The binder covers a face of the DcrB-related protein from Thermoleophilia bacterium where several strands lie between a helix and a group of loops, mixing exposed hydrophobic side chains with glutamines and acidic residues. The binder is a 65-residue helical miniprotein. All structures and binding changes here are a computational model's predictions, not observations.

Target sequence: MQKLRANDYEVNFLEGWRDASQVVLIGPERPVFTPNVQIHREPLPELELDAFFREQRSELAGLDGFRLLEHGDKLLGGQKALYHAYSWELPNQPGIRLRQLQYATSHAGTLFTITCSALEQDWEQVEAGFEMTLAGFAWV

Starting binder: MPKRLSKEEIEEVISILEEIAKQVPTARLFIQLVNTMYFYYGDPPPESAEEILRRAAEIIEKYFG

The two are predicted to dock like this:
């Protein structure tokens, strides 16, 4: 299990080390799948960002029941970000579909991804919370 | 508080992860979906998460190694 590290501390950061910290925001608990938002940091891909995201969608298309719902670009913290939304079926679990909304942008030499996940059947109930999280996103 | 998963529930999660590994072409995407699956059985992830992660590493080696 990954632990969420809050911004209430700081530690020495050695030259040559890489920050691999993640943020996991956990929504109201649910018995099957708890909605969540994850912010991840990765090395920049060699591909341009739009080509990278197109390739990711091509890879995701192998998931059973995959359905691309939307893709495009919009502002995230005042900076252009690419996004896509899709749904897919959990293997071996009839009737259980996940829906995900993912943003990607490069910032200060790092690839940031923000992934919002919930059961597809719960999406209307949780969507406003995801929108508020994203609307409040800001670079510091 | 979520409880420790039964042996059967752990195997169910592992079977889901193995099928995902067959469906996606890269370890990077597989790992992204593993992180999604942490919330399949509740919040926070169950005390059995160490076993699930260990098994996920074996799947990575088998399919992407």
């Amino acid at each position: 299990m990954q632990k969420l590290r809050a911004n209430d501390y700081e530690v020495n950061f050695l030259e040559g080390w890489r920050d691999a910290s993640q943020v996991v925001l956990i929504g109201p608990e649910r018995p099957v799948f708890t909605p969540n938002v994850q912010i991840h940091r990765e090395p920049l891909p060699e591909l341009e960002l739009d080509a990278f995201f197109r390739e990711q969608r091509s890879e995701l298309a192998g998931l059973d029941g995959f359905r691309l719902l939307e893709h495009g670009d919009k502002l995230l913290g005042g900076q252009k970000a690419l996004y896509h939304a899709y749904s897919w079926e959990l293997p071996n679990q009839p009737g259980i579909r996940l829906r995900q909304l993912q943003y990607a942008t490069s910032h200060a030499g790092t690839l940031f991804t923000i992934t919002c996940s919930a059961l597809e059947q719960d999406w209307e109930q949780v969507e406003a919370g995801f929108e508020m999280t994203l609307a409040g996103f800001a670079w510091v | 508080m979520p409880k420790r998963l039964s042996k059967e529930e752990i195997e169910e999660v592992i079977s889901i992860l193995e099928e995902i590994a067959k469906q996606v072409p890269t370890a990077r995407l597989f790992i992204q979906l593993v992180n999604t699956m942490y919330f399949y059985y509740g919040d926070p992830p169950p005390e059995s998460a160490e076993e699930i992660l260990r098994r996920a590493a074996e799947i990575i080696e088998k399919y992407f190694g």

The first design is E12->Q + Q23->R, both in the binder's first helix. E12 hydrogen-bonds to target Q93, while Q23 lies against target L63 and hydrogen-bonds to D64. Under these substitutions, predicted affinity goes up, and the design becomes the current lead. Q12 keeps the bond to Q93, and R23 forms a salt bridge with D64 and reaches target P91. The charge pairing may help, though either substitution could be responsible.

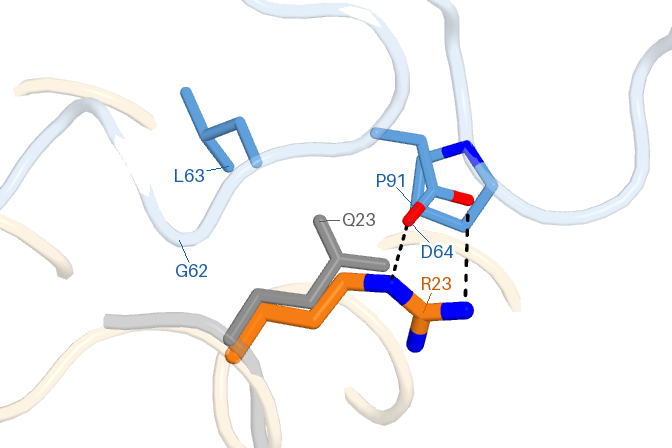
Q23->R beside target L63, D64 and P91, with the old side chain gray, the new one orange and the target blue. Each close-up shows one of several predicted models, with close polar atoms joined by dashes; a bond that most other predictions lack is treated as absent in the text.

Y40->I + G42->N alters the loop after the second helix. Y40 rests on target V32 and L90 and hydrogen-bonds to Q93; G42 only grazes the target around E29. The modelled binder underperforms the current lead. I40 keeps only L90, and the backbone bond from binder Y41 to target V32 disappears. N42 gains hydrogen bonds to target E29 and T34, but replacing a flexible glycine may strain the loop.

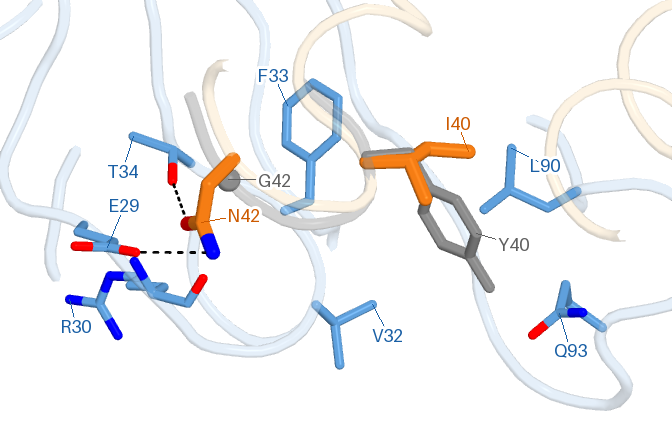
Y40->I + G42->N among target E29, V32, T34, L90 and Q93.

R28->L + F39->L changes the second helix. R28 forms a salt bridge with target E42 and touches F52 and Q56. F39 sits among target V24, I26, F33 and N36, with a backbone bond to T34. This variant is predicted to bind far less tightly than the current lead. It cannot be placed reliably on the target, so no new contacts can be read. Losing a charge pair and a buried ring together is a plausible cause.

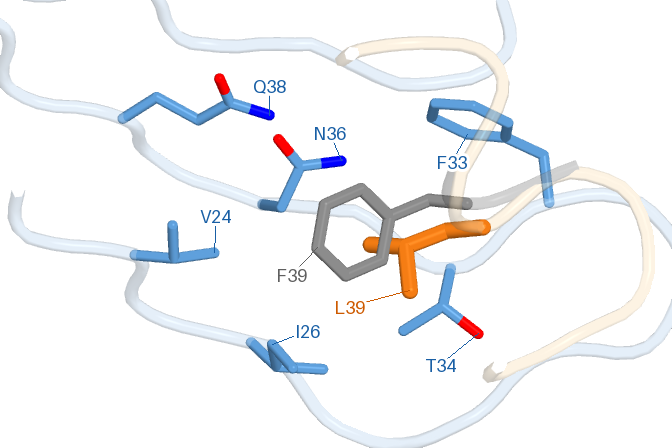
F39->L with target V24, I26, F33 and N36.

V24->A + F39->H replaces the same ring and the binder's loop valine, which leans on target L63. The modelled interface is much less stable. A24 has no lasting contact, and H39 keeps target V24 and I26 but loses F33, T34 and N36. A smaller, polar ring probably suits this largely hydrophobic pocket poorly.

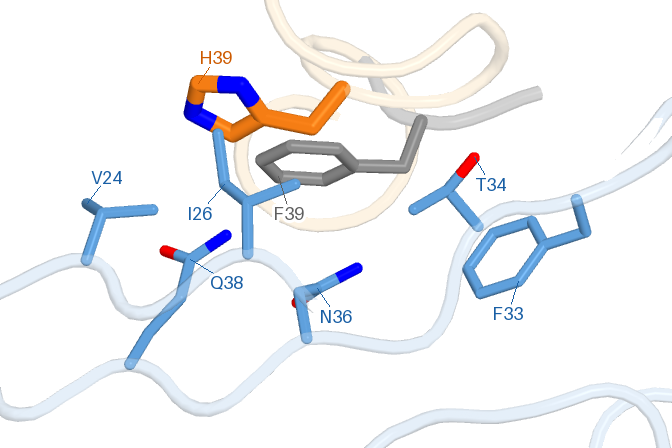
F39->H with target V24, I26, F33 and T34.

Y40->F + P45->D removes the hydroxyl from the tyrosine bonded to target Q93 and replaces a loop proline with no regular target contact. The pair improves predicted affinity and becomes the current lead. F40 lies against target V32, L90 and Q93 and makes a backbone bond to F33, while D45 stays clear. The hydroxyl appears dispensable on this mostly nonpolar patch, although D45 may share the credit.

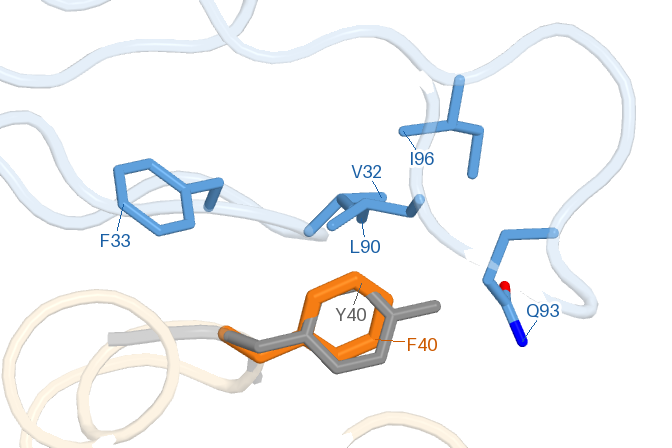
Y40->F with target V32, F33, L90 and Q93.

M1->I + R23->F changes the first residue, which brushes target E29, and the arginine paired with target D64. Predicted affinity falls sharply. I1 remains marginal, F23 merely skims target G62, and binder V24 loses target L63. The likely cost is a nonpolar ring where D64 had a polar partner.

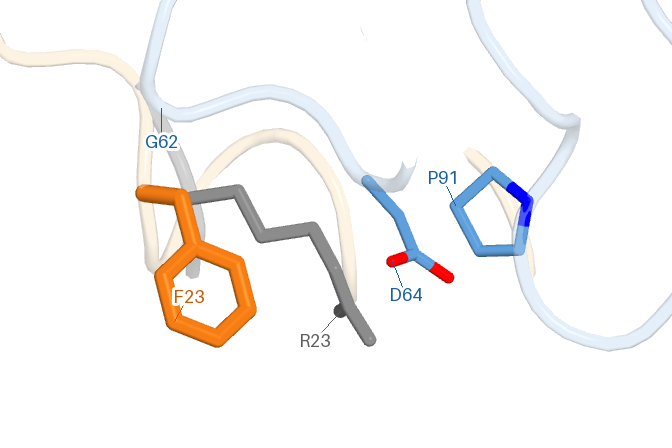
R23->F near target G62, D64 and P91.

L33->F + N35->V is in the second helix, where L33 touches target L63 and W88 and the backbone of N35 bonds to target Q38. The binder is predicted to fall well short of the current lead. F33 adds target L60, and V35 touches Q38 without the bond. Binder R23, V24 and T26 all lose contacts, suggesting that the larger ring pushes that segment away; valine is also a poor helix former.

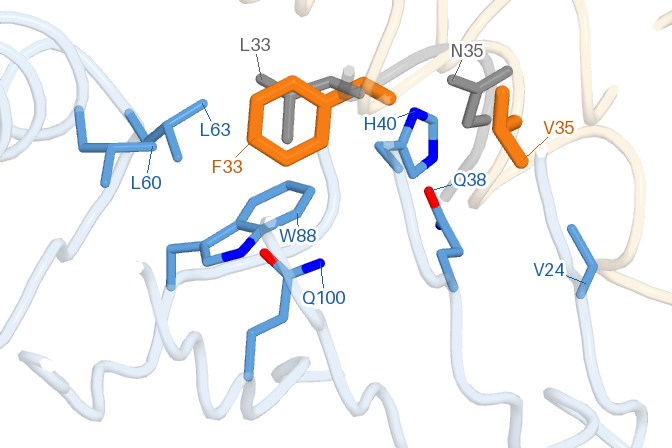
L33->F + N35->V with target Q38, L60, L63 and W88.

In Q12->I + D43->E, the binder's glutamine is by now only just reaching target Q93, and the loop aspartate lies against target I26. The variant is expected to bind more tightly and becomes the current lead. I12 and E43 touch the same residues as their predecessors, so the contacts do not explain the gain.

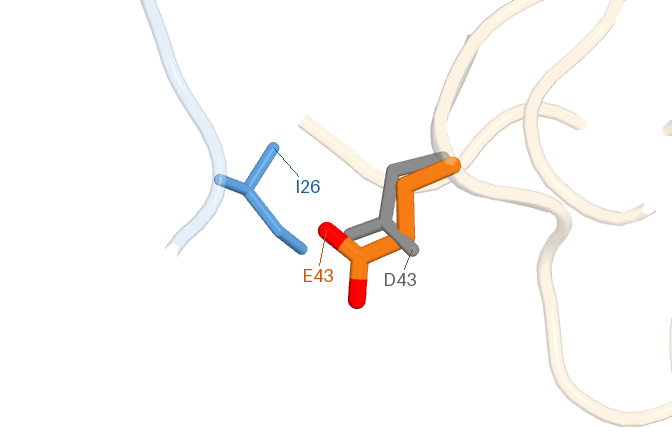
D43->E beside target I26.

N35->Y + F39->W enlarges the residue bonded to target Q38 and the ring seated against target V24, I26 and N36. The predicted interface is far less stable. Y35 keeps the backbone bond and reaches target H40, while W39 keeps those neighbours and has a backbone bond to T34. No lost contact accounts for this, though crowding is possible.

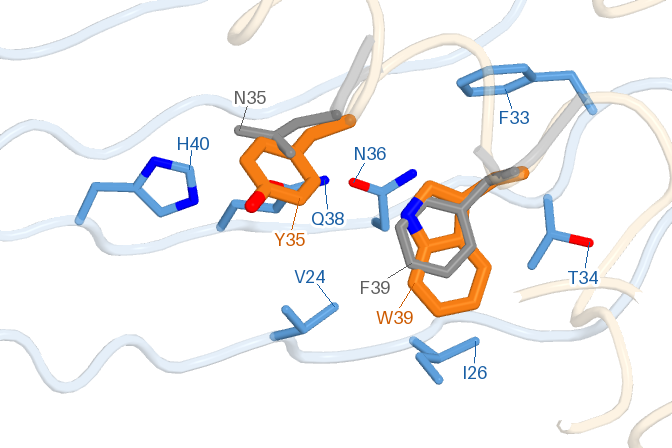
N35->Y + F39->W with target V24, I26, N36, Q38 and H40.

Y38->L + L53->R changes residues in the second and third helices, neither in lasting contact with the target. The pair strengthens predicted binding and becomes the current lead. The new side chains also stay off the target, so any benefit is presumably indirect, perhaps through the binder's own fold.

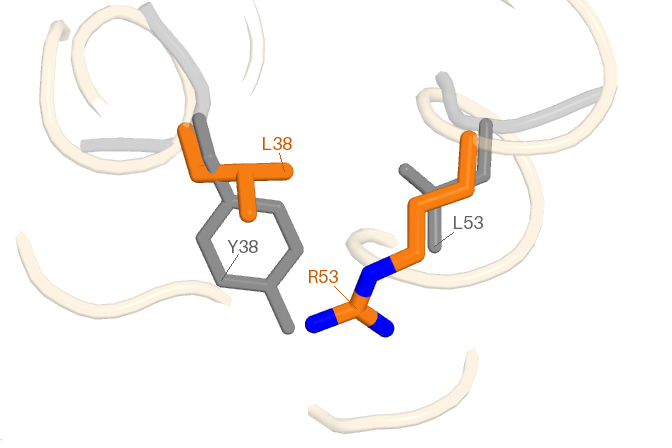
Y38->L + L53->R, with no target residue near enough to draw.

E19->D + L29->F shortens a first-helix residue touching target P91 and enlarges a second-helix residue resting on target E59 and L60. Computed affinity drops steeply. Both keep their partners, and D19 adds a hydrogen bond to target N92. However, binder V24, T26 and Q32 lose their contacts with target L63, E59 and Q102, respectively. As at position 33, extra bulk against the target's helix may displace neighbours.

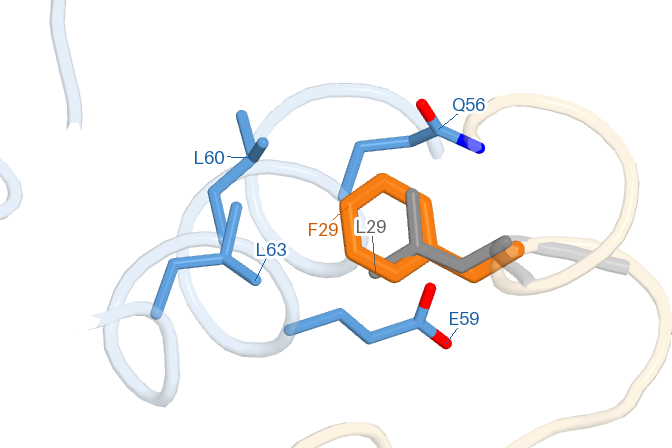
L29->F with target Q56, E59, L60 and L63.

T26->S + N35->K replaces the loop threonine that hydrogen-bonds to target E59 and the asparagine at target Q38. The modelled binder underperforms the current lead. Both bonds survive, and K35 reaches target H40, leaving the decline unexplained. Y35 reached H40 too, so that contact is no sign of a gain.

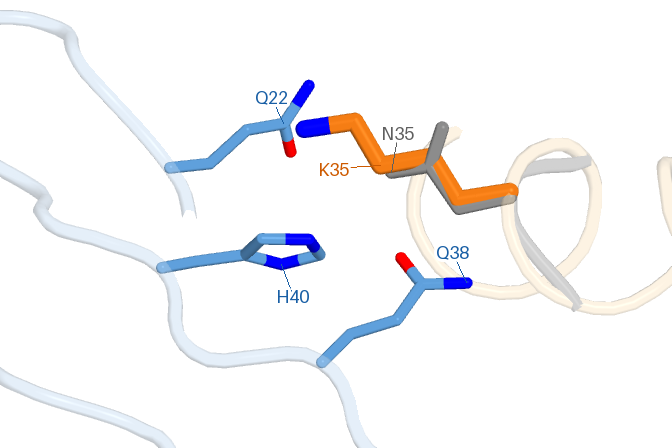
N35->K near target Q22, Q38 and H40.

I20->V + F40->L trims the first-helix isoleucine touching target W88 and P91 and the ring lying on target V32, L90 and Q93. The variant is predicted to bind about as tightly as the current lead, which stays. V20 keeps only P91, L40 touches target F33 instead, and binder T26 loses its bond to target E59. These contacts seem expendable here, and position 40 apparently need not be aromatic.

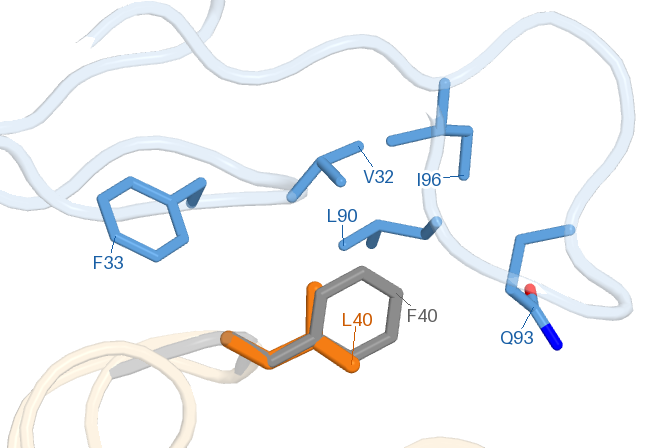
F40->L with target V32, F33, L90 and Q93.

R23->Q + V24->A gives up the salt bridge to target D64 and the valine against target L63. The modelled interface is about as stable as before, and the current lead stays. A24 makes no lasting contact, but Q23 touches L63 and hydrogen-bonds to D64's side chain and backbone. A neutral donor thus seems able to serve D64. Tolerance of A24 here also points toward F39->H as the trouble in their earlier pairing.

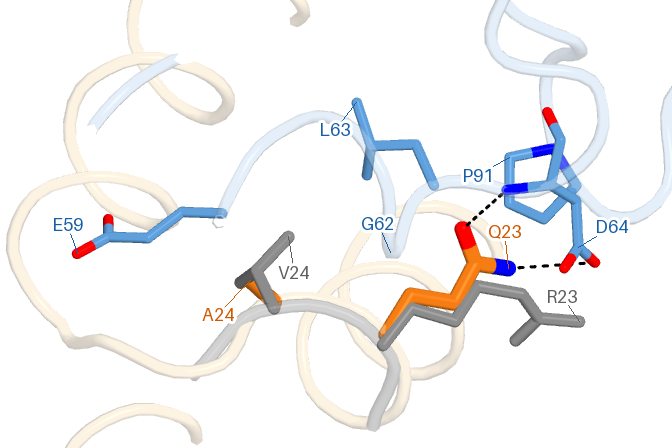
R23->Q + V24->A with target E59, L63, D64 and P91.

E19->I + R23->I makes the first helix more hydrophobic where E19 meets target P91 and R23 meets D64 and P91. The pair weakens predicted affinity. I19 touches target P91 and N92, I23 shifts to G62 and L63, and binder V24 loses L63. The new nonpolar contacts probably cannot make up for leaving D64 unpaired.

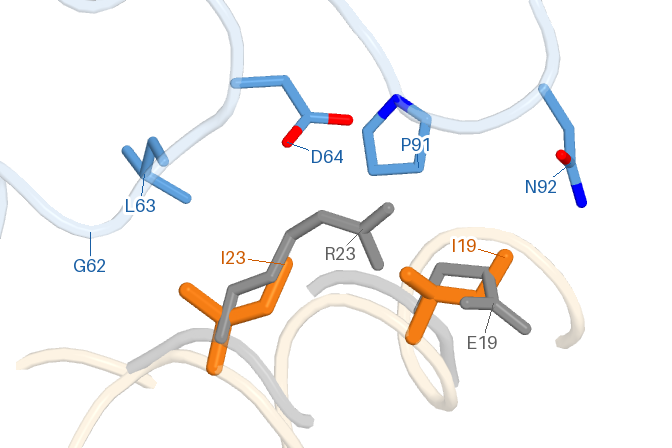
E19->I + R23->I with target G62, L63, D64, P91 and N92.

R23->Y + F39->L replaces both the partner of target D64 and the ring among target V24, I26, F33 and N36. Predicted affinity goes down a long way. Y23 only brushes target G62, and L39 keeps I26 and N36 but loses V24, F33 and the backbone bond to T34. Each change resembles earlier unfavorable ones, and their shares cannot be separated.

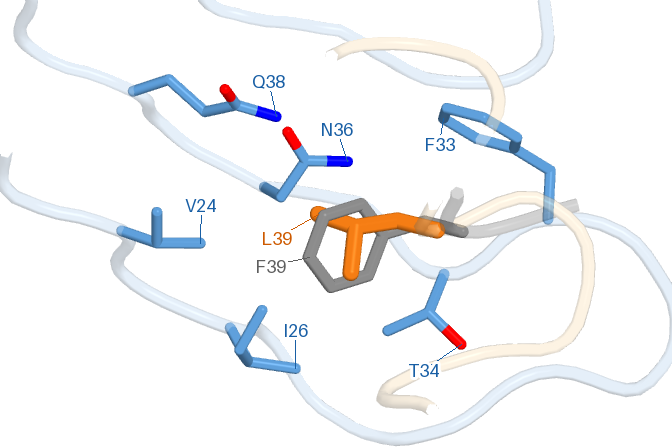
F39->L with target V24, I26, F33, T34 and N36.

The best design overall is the lead reached with Y38->L + L53->R. Relative to the start it carries E12->I + Q23->R + Y38->L + Y40->F + D43->E + P45->D + L53->R. It is predicted to bind far better than the start, with a confidently modelled interface.

Final binder: MPKRLSKEEIEIVISILEEIAKRVPTARLFIQLVNTMLFFYGEPDPESAEEIRRRAAEIIEKYFG

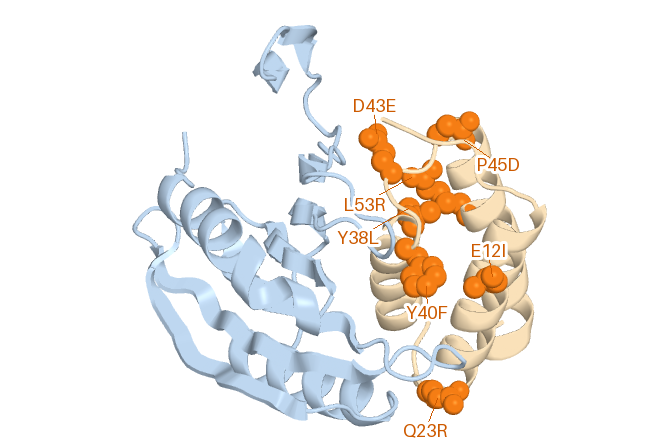
The final complex, with the target pale blue, the binder pale orange and the side chains that differ from the start as orange spheres.

The predictions favor phenylalanine at binder position 39, filling the pocket of target V24, I26, F33 and N36, and a long polar donor, arginine or glutamine, at 23 for target D64. They favor leucines at 29 and 33 against target L60, L63 and W88, and phenylalanine or leucine at 40 near target F33. Around this core, the best design keeps R28 paired with target E42, T26 bonded to E59, N35 to Q38, T36 to Q100 and Q32 to Q56 and Q102; the last two positions are never varied. Binder positions 20 and 24 appear to tolerate smaller side chains.

They disfavor aromatic or aliphatic residues at 23, bulky rings at 29 and 33, and every replacement tried at 35 and 39. Because all substitutions come in pairs, these preferences are inferences, firmest at 23 and 39, where several designs agree.